Researcher: This site on the target sets a mixed chemical problem. Its strands offer greasy and aromatic side chains, its loops are rich in proline, and charged residues are scattered between them. A binder has to cover the apolar surface without stranding the charges. The target is the GreA/GreB C-terminal domain-containing protein, a transcription elongation factor from Paenibacillus, and the binder is an 84-residue minibinder.
Target sequence: MNPSPLLQDSRAQLSQQLAYFEADKTDFMDRYYPSPGRERTRVGELLSLYTNTLGALLAKELDETAFLDTVLIGSEVELFYLDDQFTETYTIVFPQQADPNENKISFLSPIGIQLLMAPLQVPIPLQVPSGSLQVRIERVRYADCGRCDEEDGRTAAILPDKGDFL
Starting binder sequence: MPGLTPEEKRVVAFLIVYHVVKEEKGEEEANKLFKAFIEEVEKRGGSKIRVLQIYTWYDLVVKEKVKENKITLEEAEKLFKAYQ

Computed backbone of the complex, before any changes:
Amino acid sequence: MNPSPLLQDSRAQLSQQLAYFEADKTDFMDRYYPSPGRERTRVGELLSLYTNTLGALLAKELDETAFLDTVLIGSEVELFYLDDQFTETYTIVFPQQADPNENKISFLSPIGIQLLMAPLQVPIPLQVPSGSLQVRIERVRYADCGRCDEEDGRTAAILPDKGDFL
Amino acid sequence: MPGLTPEEKRVVAFLIVYHVVKEEKGEEEANKLFKAFIEEVEKRGGSKIRVLQIYTWYDLVVKEKVKENKITLEEAEKLFKAYQ
């Protein structure tokens, strides 16, 4: 039985993502976490776990449900905030693809990093500066991981330029 | 379509203060400010969830900009005050 063309496209994108991390992880880490320290160590360990998870998922024969149930870079995630009784949908993307107008958050962002590979359908604590929030991932589907990182683009965010700091 | 609304720019300006305080005084002091900022936003009729969305989108970029430009607390507070 042949999988759908959309499933094959998703597998191809995720295979390319895995190849990217296998070849360029050090350059990626140097870009976002240039100094040794706790954050660099934490993200490095997260990426090792992630790439192992991704490799295991891709090694399975074309099982349509396996990676639909895992939050990956490229996943669209429906997130329910239990206390606020509010639902928001995020797409987890590479940092340069982040876009608040389309609810695309970087997998390195404070919320995105905690959603990666997180369990579905159960309350989980989401750590934010104001405290811990109880959230639940209601639904996950693979959307599009976008381009793996570009060398010199900061297309995702527009800060007030330095003139505004006066 | 345009960039951020004035209120969203105010959140970004707060994040600059947050990151400067985090670097200079530590995470506990920065988080006290973040909590107080959330309370102020809600008192004005704004959304906690929207603040957290802006935070999650801009955290990395603001952290980098604060380090690259060596932004002082005085500069950050002046910028934040301008976005009343």
């Amino acid at each position: 039985m042949n999988p759908s063309p959309l499933l094959q496209d998703s597998r191809a994108q995720l295979s390319q993502q895995l190849a990217y991390f296998e070849a360029d992880k050090t350059d990626f880490m140097d870009r976002y976490y240039p100094s040794p320290g706790r954050e660099r160590t934490r993200v490095g360990e997260l990426l090792s776990l992630y790439t192992n998870t991704l490799g295991a998922l891709l090694a399975k024969e074309l099982d349509e449900t396996a990676f639909l149930d895992t939050v990956l870079i490229g996943s669209e995630v429906e997130l329910f905030y239990l206390d606020d009784q509010f639902t928001e949908t995020y797409t987890i993307v590479f940092p340069q693809q982040a876009d608040p107008n389309e609810n695309k958050i970087s997998f390195l962002s404070p919320i995105g990093i905690q959603l990666l590979m997180a369990p579905l359908q159960v309350p989980i604590p989401l750590q934010v500066p104001s405290g811990s929030l109880q959230v639940r991932i209601e639904r996950v589907r693979y959307a599009d991981c976008g381009r793996c990182d570009e060398e010199d683009g900061r297309t995702a965010a527009i800060l007030p330029d330095k003139g505004d700091f006066l | 379509m345009p960039g951020l609304t004035p209120e969203e720019k105010r959140v970004v300006a707060f994040l600059i203060v947050y990151h400067v305080v985090k670097e200079e005084k530590g995470e506990e002091e920065a988080n006290k400010l973040f909590k107080a900022f959330i309370e102020e936003v809600e008192k004005r009729g704004g959304s906690k969830i929207r603040v957290l969305q802006i935070y999650t989108w801009y955290d990395l970029v603001v952290k980098e900009k604060v380090k690259e430009n060596k932004i002082t607390l005085e500069e950050a507070e002046k910028l934040f005050k301008a976005y009343q």

Modeller: Everything I describe, structures and outcomes alike, is computed by a structure prediction model; no experiment has checked it. In the starting model, the binder's helix 3 carries most of the interface, and helices 1, 2 and 4 add contacts at the edges. Each round changes the working design, and its mutations are kept only if the result is predicted to be better.

Researcher: Take F34->S on helix 2 plus W57->E on helix 3. Is the variant worth synthesizing if I want tighter binding?

Modeller: No, it is predicted to bind far worse, so the starting design stays. F34 packs against the target's P129 and W57 against its P100. With S34 and E57 the model no longer settles on a trustworthy pose, so there are no new contacts to read. A likely reason is that both mutations swap a large aromatic for a small or charged group beside proline.

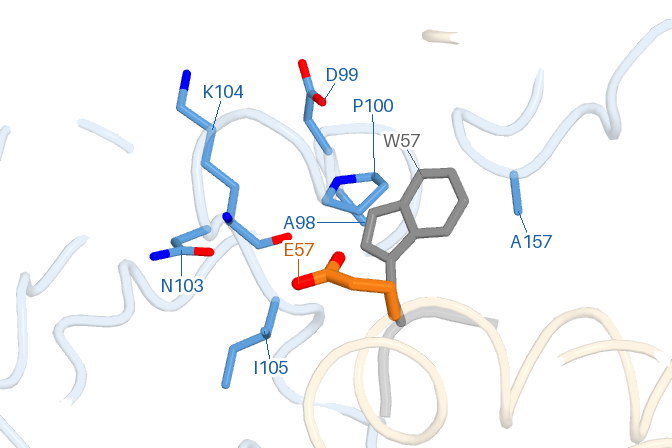
Close-up of W57->E, with the old side chain gray, the new one orange and target residues including D99, P100, N103 and I105 blue. Only one of the repeated predictions is pictured each time, with dashes for its possible hydrogen bonds; some don't hold up in repeat predictions, and the text doesn't count them.

Researcher: How does K48->M on helix 3 plus E75->K on helix 4 fare against the working design?

Modeller: Far worse, by prediction, so neither is kept. K48 forms a salt bridge with the target's D84, whereas M48 packs on L133 instead. T56 also loses its hydrogen bonds to S109 and the backbone of I111. Methionine cannot pair with an acid, which may contribute. Residue 75 has no steady target contact before or after.

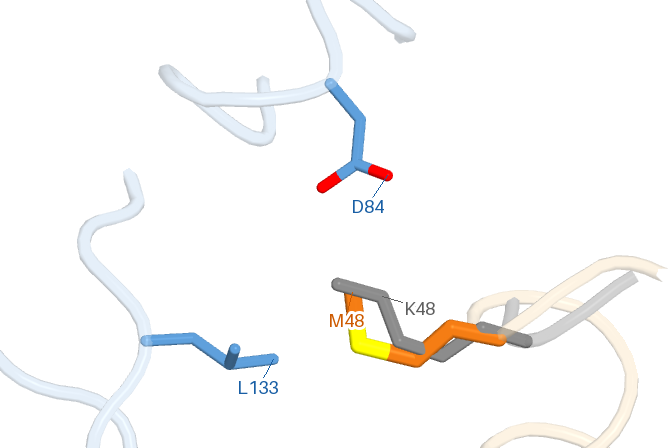
Close-up of K48->M with target residues D84 and L133.

Researcher: Any binding penalty from F34->M on helix 2 plus E75->V on helix 4?

Modeller: Yes, a clear predicted penalty, and the working design is unchanged. M34 still packs on P129, and V75 touches nothing steadily. M1 even gains packing on L159, and Q53 a hydrogen bond to Y90. The contacts don't explain the drop.

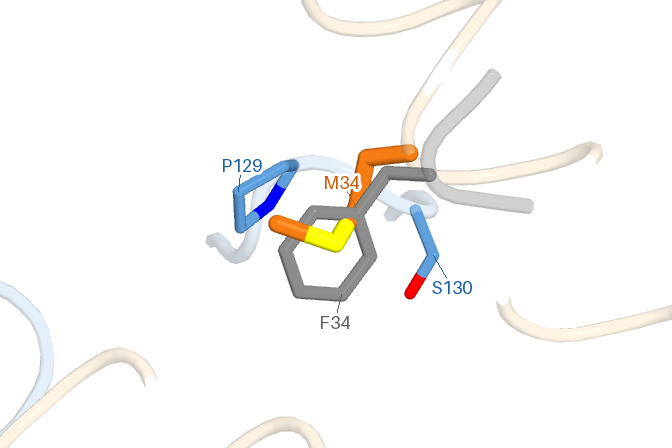
Close-up of F34->M with target residues P129 and S130.

Researcher: Where does N31->L on helix 2 plus E75->K on helix 4 land?

Modeller: Far below the working design in the predictions, so it is dropped. N31 and L31 both pack on P129, and K75 has no steady contact. Nothing visible accounts for the loss. E75->K was also present alongside K48->M, so it can't be cleared of blame in either round.

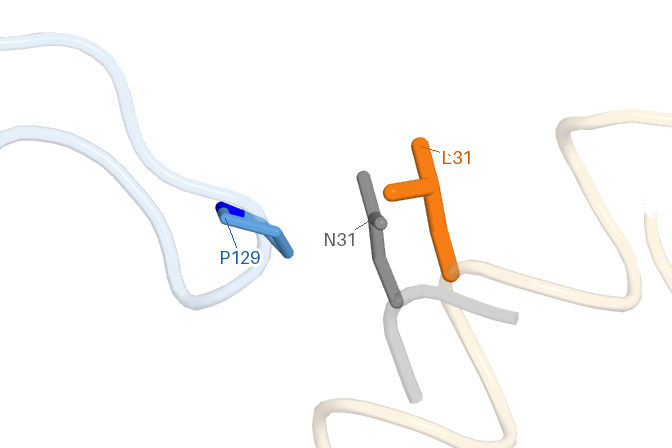
Close-up of N31->L with target residue P129.

Researcher: Tighter or looser with F34->N plus K35->Y, neighbours on helix 2?

Modeller: Much looser, as modelled; both are discarded. N34 still reaches P129, but Y35 loses the packing K35 had on S130. The binder shifts, costing N31 its contact with P129, K48 its salt bridge with D84 and Q53 its hydrogen bond to E88. Asparagine is smaller and more polar than phenylalanine, so it probably anchors less well beside proline.

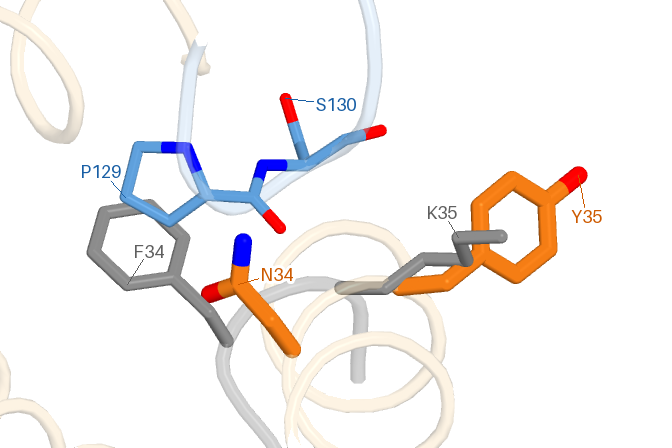
Close-up of F34->N and K35->Y with target residues P129 and S130.

Researcher: Is L52->S on helix 3 plus I71->L, in the loop before helix 4, worth making?

Modeller: Probably not: the predicted binding is far worse, and the working design stands. L52 packs on the target's V128, while I71 has no steady contact. The variant gives no pose reliable enough to interpret. Serine offers little apolar surface to set against valine, which is a plausible cause, though I71->L came along too.

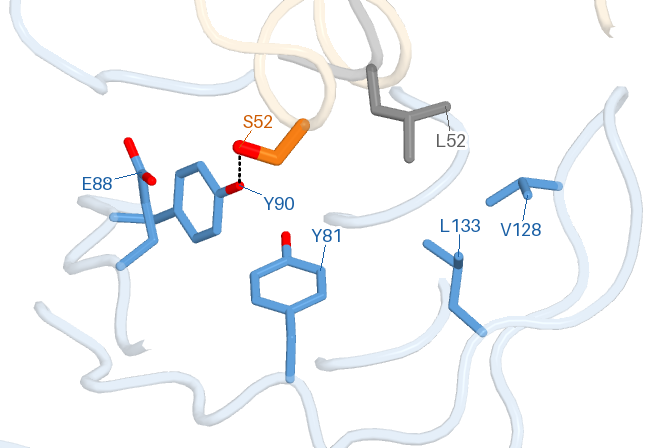
Close-up of L52->S with target residues Y81, E88, Y90, V128 and L133.

Researcher: And Y55->R on helix 3 plus E75->A on helix 4, compared with the working design?

Modeller: It fares far worse in the predictions and isn't carried forward. Y55 packs on P110 and P129; R55 holds nothing steadily, and neither does A75. The pose shifts, and Y18's packing on P129, K48's salt bridge and T56's hydrogen bond to S109 all go. A charged chain is probably a poor stand-in for an aromatic ring between two prolines.

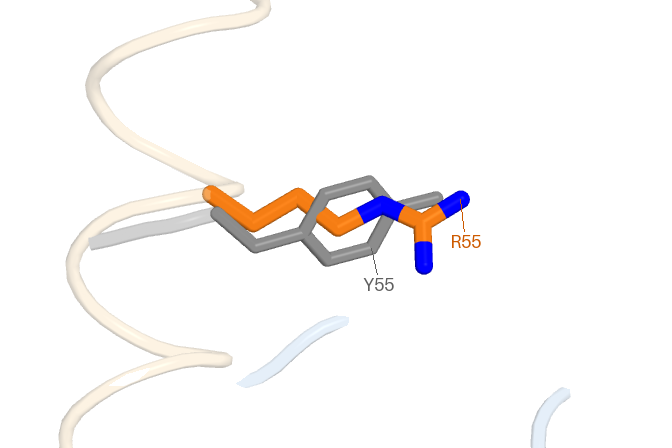
Close-up of Y55->R, the old binder laid onto the new pose, with no target residue close enough to be drawn.

Researcher: Any penalty from Y55->K plus E75->I, at those same two positions?

Modeller: Yes, a large one is predicted, so Y55 and E75 remain. K55 also loses P110 and P129, I75 makes no steady contact, and the binder adopts a different pose. That fits the same inference: position 55 favours an aromatic over a positive charge. Both tests also changed residue 75, though.

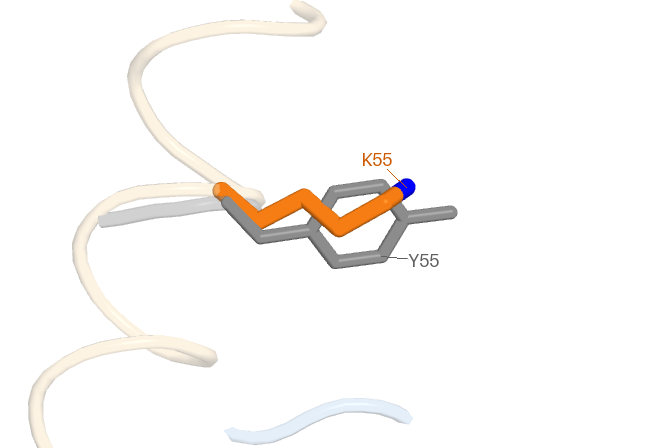
Close-up of Y55->K, the old binder laid onto the new pose, with no target residue close enough to be drawn.

Researcher: Where does F34->I on helix 2 plus K65->Q on helix 3 land?

Modeller: Far below the working design, by prediction, and it goes no further. I34 keeps P129 and Q65 keeps L159; the listed loss is Y18's packing on P129. Isoleucine is greasy but not aromatic, so the ring of F34 may matter here. The contacts alone don't prove it.

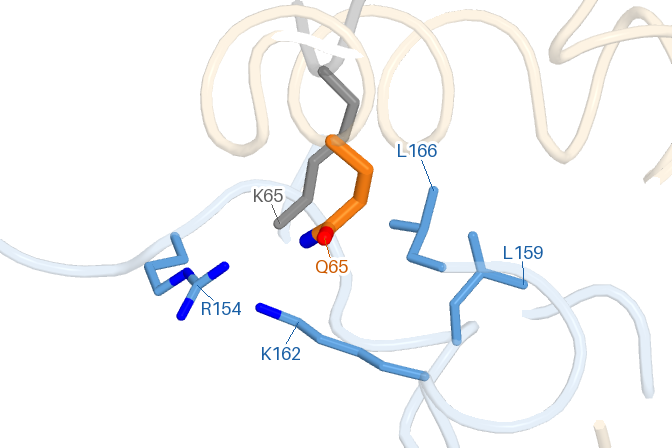
Close-up of K65->Q with target residues R154, L159, K162 and L166.

Researcher: Tighter or looser with I54->K plus T56->W, both on helix 3?

Modeller: Neither, really; the prediction is about equal, so the working design stays. T56 hydrogen-bonds to S109 and the backbone of I111 and packs on I111. W56 instead hydrogen-bonds to Y81 and Y90 and packs on Y90, I105, P110, I111, L126 and V128. K22 gains a salt bridge with E39, but K48 loses D84. K54, like I54, has no steady contact. The broader apolar contact may be offset by what is lost.

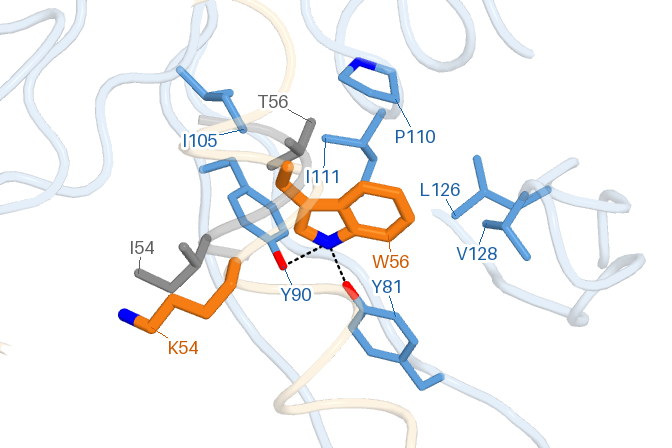
Close-up of T56->W and I54->K with target residues Y81, Y90, I105, P110, I111, L126 and V128.

Researcher: Is E29->K on helix 2 plus W57->F on helix 3 worth synthesizing?

Modeller: Likely yes: it is predicted to bind better, and K29 and F57 both enter the working design. W57 packs on P100 alone, while F57 packs on Y90, P100, N103 and I105. L4 also gains P160, and Y83 gains F165. The smaller aromatic probably suits this patch better. Residue 29 has no steady contact either way, but its share isn't isolated.

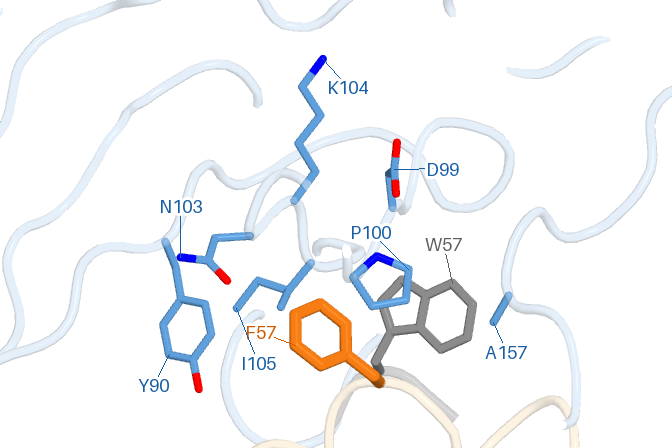
Close-up of W57->F with target residues Y90, D99, P100, N103, K104, I105 and A157.

Researcher: How does F34->M on helix 2 plus T56->K on helix 3 fare against this updated design?

Modeller: About equally, in the predictions, so it doesn't replace it. The pose is different: M34 has no steady contact, and K56 hydrogen-bonds to the backbones of I113 and L116 while packing on Q114, M117 and A118. Because the binder sits differently, this says little about what residue 56 needs in the original pose.

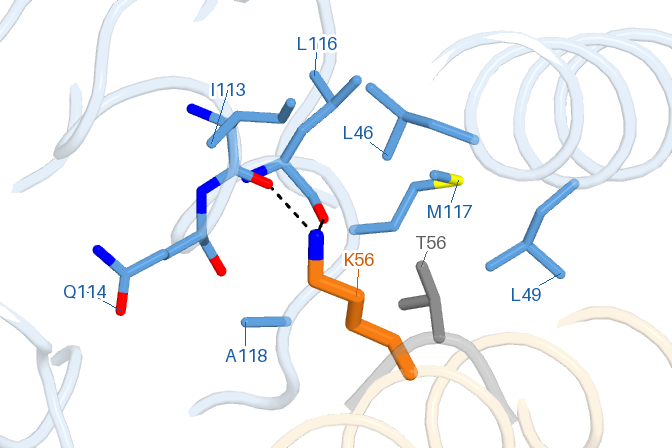
Close-up of T56->K, the old binder laid onto the new pose, with target residues including I113, Q114, L116, M117 and A118.

Researcher: Any penalty from Q53->M plus L60->V, both on helix 3?

Modeller: None predicted, and no bonus either; Q53 and L60 stay. Q53 only grazes E88 and Y90, whereas M53 packs on both. L60's slight touch on T155 disappears with V60. F57 gains D99 and N69 gains K162, but L4 loses P160, and V12 and Y83 lose F165. Gains and losses may simply balance.

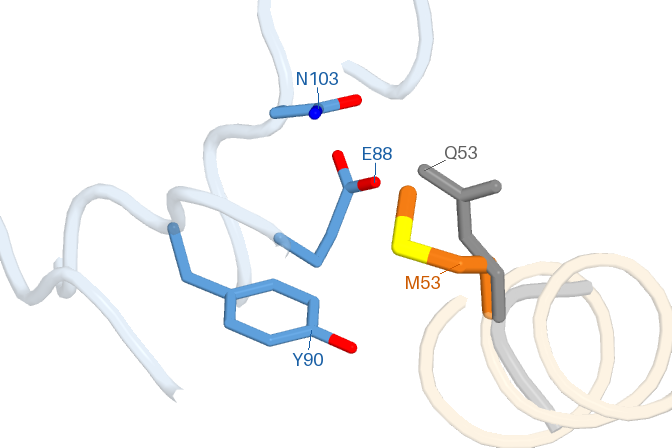
Close-up of Q53->M with target residues E88, Y90 and N103.

Researcher: Where does Y58->L plus D59->E, side by side on helix 3, land?

Modeller: Far below the working design, as computed, so both are rejected. Y58 packs on L159, which L58 hardly meets; E59 keeps D59's packing on P110. The pose shifts, F34 gains S130, and the contacts of L4 with P160 and Y83 with F165 vanish. Losing the larger aromatic at 58 may matter, but D59->E can't be excluded.

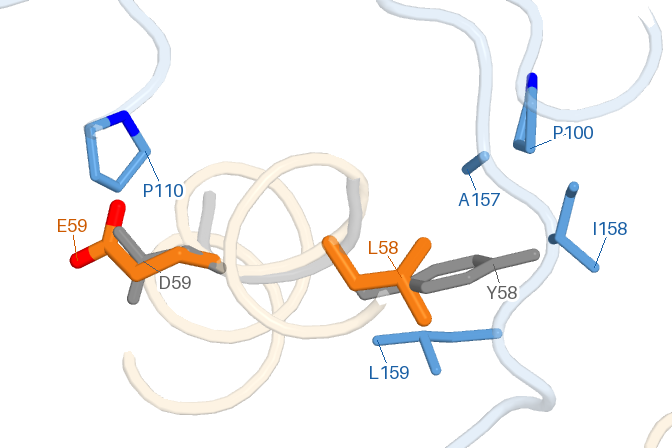
Close-up of Y58->L and D59->E with target residues P100, P110, A157, I158 and L159.

Researcher: Tighter or looser with F34->M on helix 2 plus D59->L on helix 3?

Modeller: Much looser, by prediction, and the working design holds. F34's contact with P129 and D59's with P110 can't be followed, because the variant yields no dependable pose. The contacts therefore give no reason, and the two mutations can't be separated.

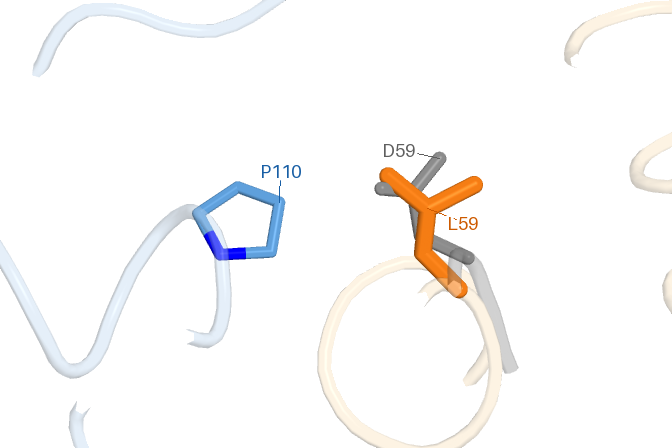
Close-up of D59->L with target residue P110.

Researcher: Is K9->V on helix 1 plus T56->W on helix 3 worth making?

Modeller: Likely yes; predicted binding improves, and V9 and W56 join the working design. K9's salt bridge with D161 is lost, and so is K48's with D84. In exchange, W56 packs on Y81, I105, P110, I111, L126, V128 and L133, replacing T56's hydrogen bonds to S109 and the I111 backbone. I49 gains L133, Q53 a hydrogen bond to Y90, and Y58 gains P100. Broad aromatic contact with an apolar patch is the likeliest reason, though K9->V isn't isolated.

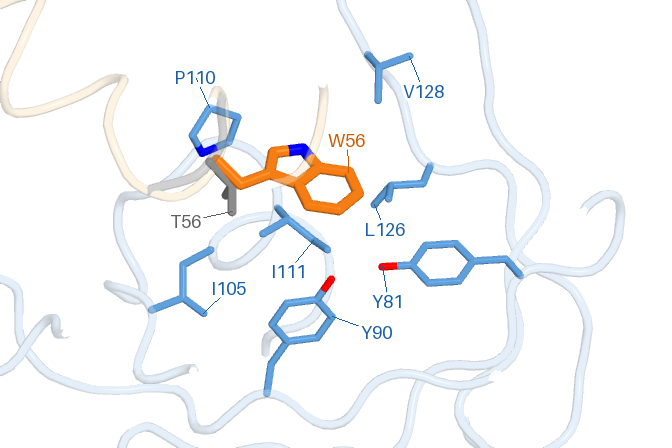
Close-up of T56->W with target residues Y81, Y90, I105, P110, I111, L126 and V128.

Researcher: How does K67->W plus N69->Y, near the end of helix 3, compare with that design?

Modeller: About equally, by prediction, so K67 and N69 remain. W67 loses K67's faint touch on P34. Y69 trades a light brush with L166 for packing on D161, K162 and F165, plus a backbone hydrogen bond to K162. I71 gains F165, but Y58 loses P100. Extra contact at this edge brings no predicted gain.

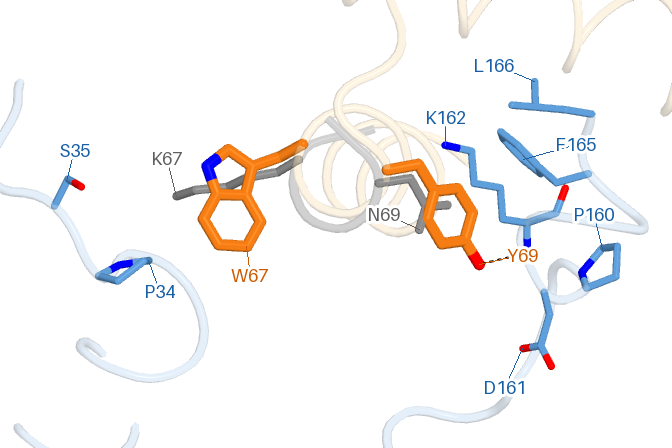
Close-up of N69->Y and K67->W with target residues including P34, D161, K162, F165 and L166.

Researcher: Any penalty from K29->E on helix 2 plus W56->T on helix 3, which restore the starting residues?

Modeller: Yes, a plain predicted penalty, so K29 and W56 stay. T56 recovers its hydrogen bonds to S109 and the I111 backbone, and packs on Y90 and I111. K48 regains D84, and Q53 swaps Y90 for E88. But W56's wide packing is gone, as is I49's on L133. That apolar contact probably outweighs the recovered polar ones. Residue 29 touches nothing steadily in either form.

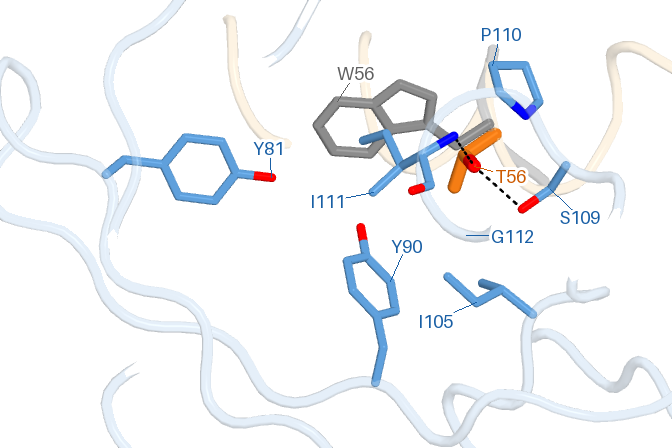
Close-up of W56->T with target residues Y81, Y90, I105, S109, P110, I111 and G112.

Researcher: Which design is best overall, then?

Modeller: The one carrying K9->V, E29->K, T56->W and W57->F, predicted to bind far better than the start.
Final binder sequence: MPGLTPEEVRVVAFLIVYHVVKEEKGEEKANKLFKAFIEEVEKRGGSKIRVLQIYWFYDLVVKEKVKENKITLEEAEKLFKAYQ

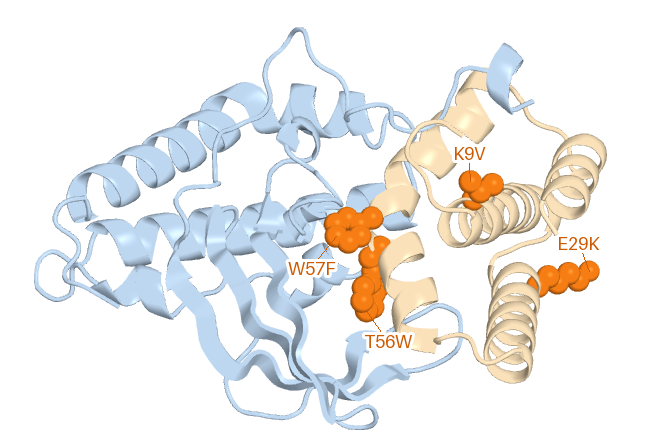
The whole final complex, target pale blue and binder pale orange, with the side chains that differ from the start shown as orange spheres.

Researcher: What does this target want from a binder?

Modeller: The predictions favor an apolar, aromatic-rich face on helix 3. Position 56 wants a large aromatic: W56 covers the patch from Y81 to L133, though it showed no gain when paired with I54->K. Position 57 favors phenylalanine, which meets Y90, P100, N103 and I105; glutamate there came with a large predicted loss, alongside F34->S.

Around that core, keep Y55 against P110 and P129, L52 against V128, and Y58 near P100. On helix 2, keep F34 on P129: serine, asparagine, isoleucine and methionine never improved the prediction, although every test included a second mutation. Keep D59 beside P110 as well, since both sets that changed it fared far worse.

Charge matters less evenly. K63 pairs with E39 and E27 with R38 in the final model, but neither was tested. K48's bridge to D84 is absent there, so it isn't essential, yet K48->M still came with a large predicted loss.

Avoid putting positive charge at 55 or small polar residues at 34 and 52. Leave E75 alone too: every set that changed it ranked lower, though its own effect was never isolated. And don't count contacts as a score, because extra ones at the edge of helix 3 brought no predicted benefit.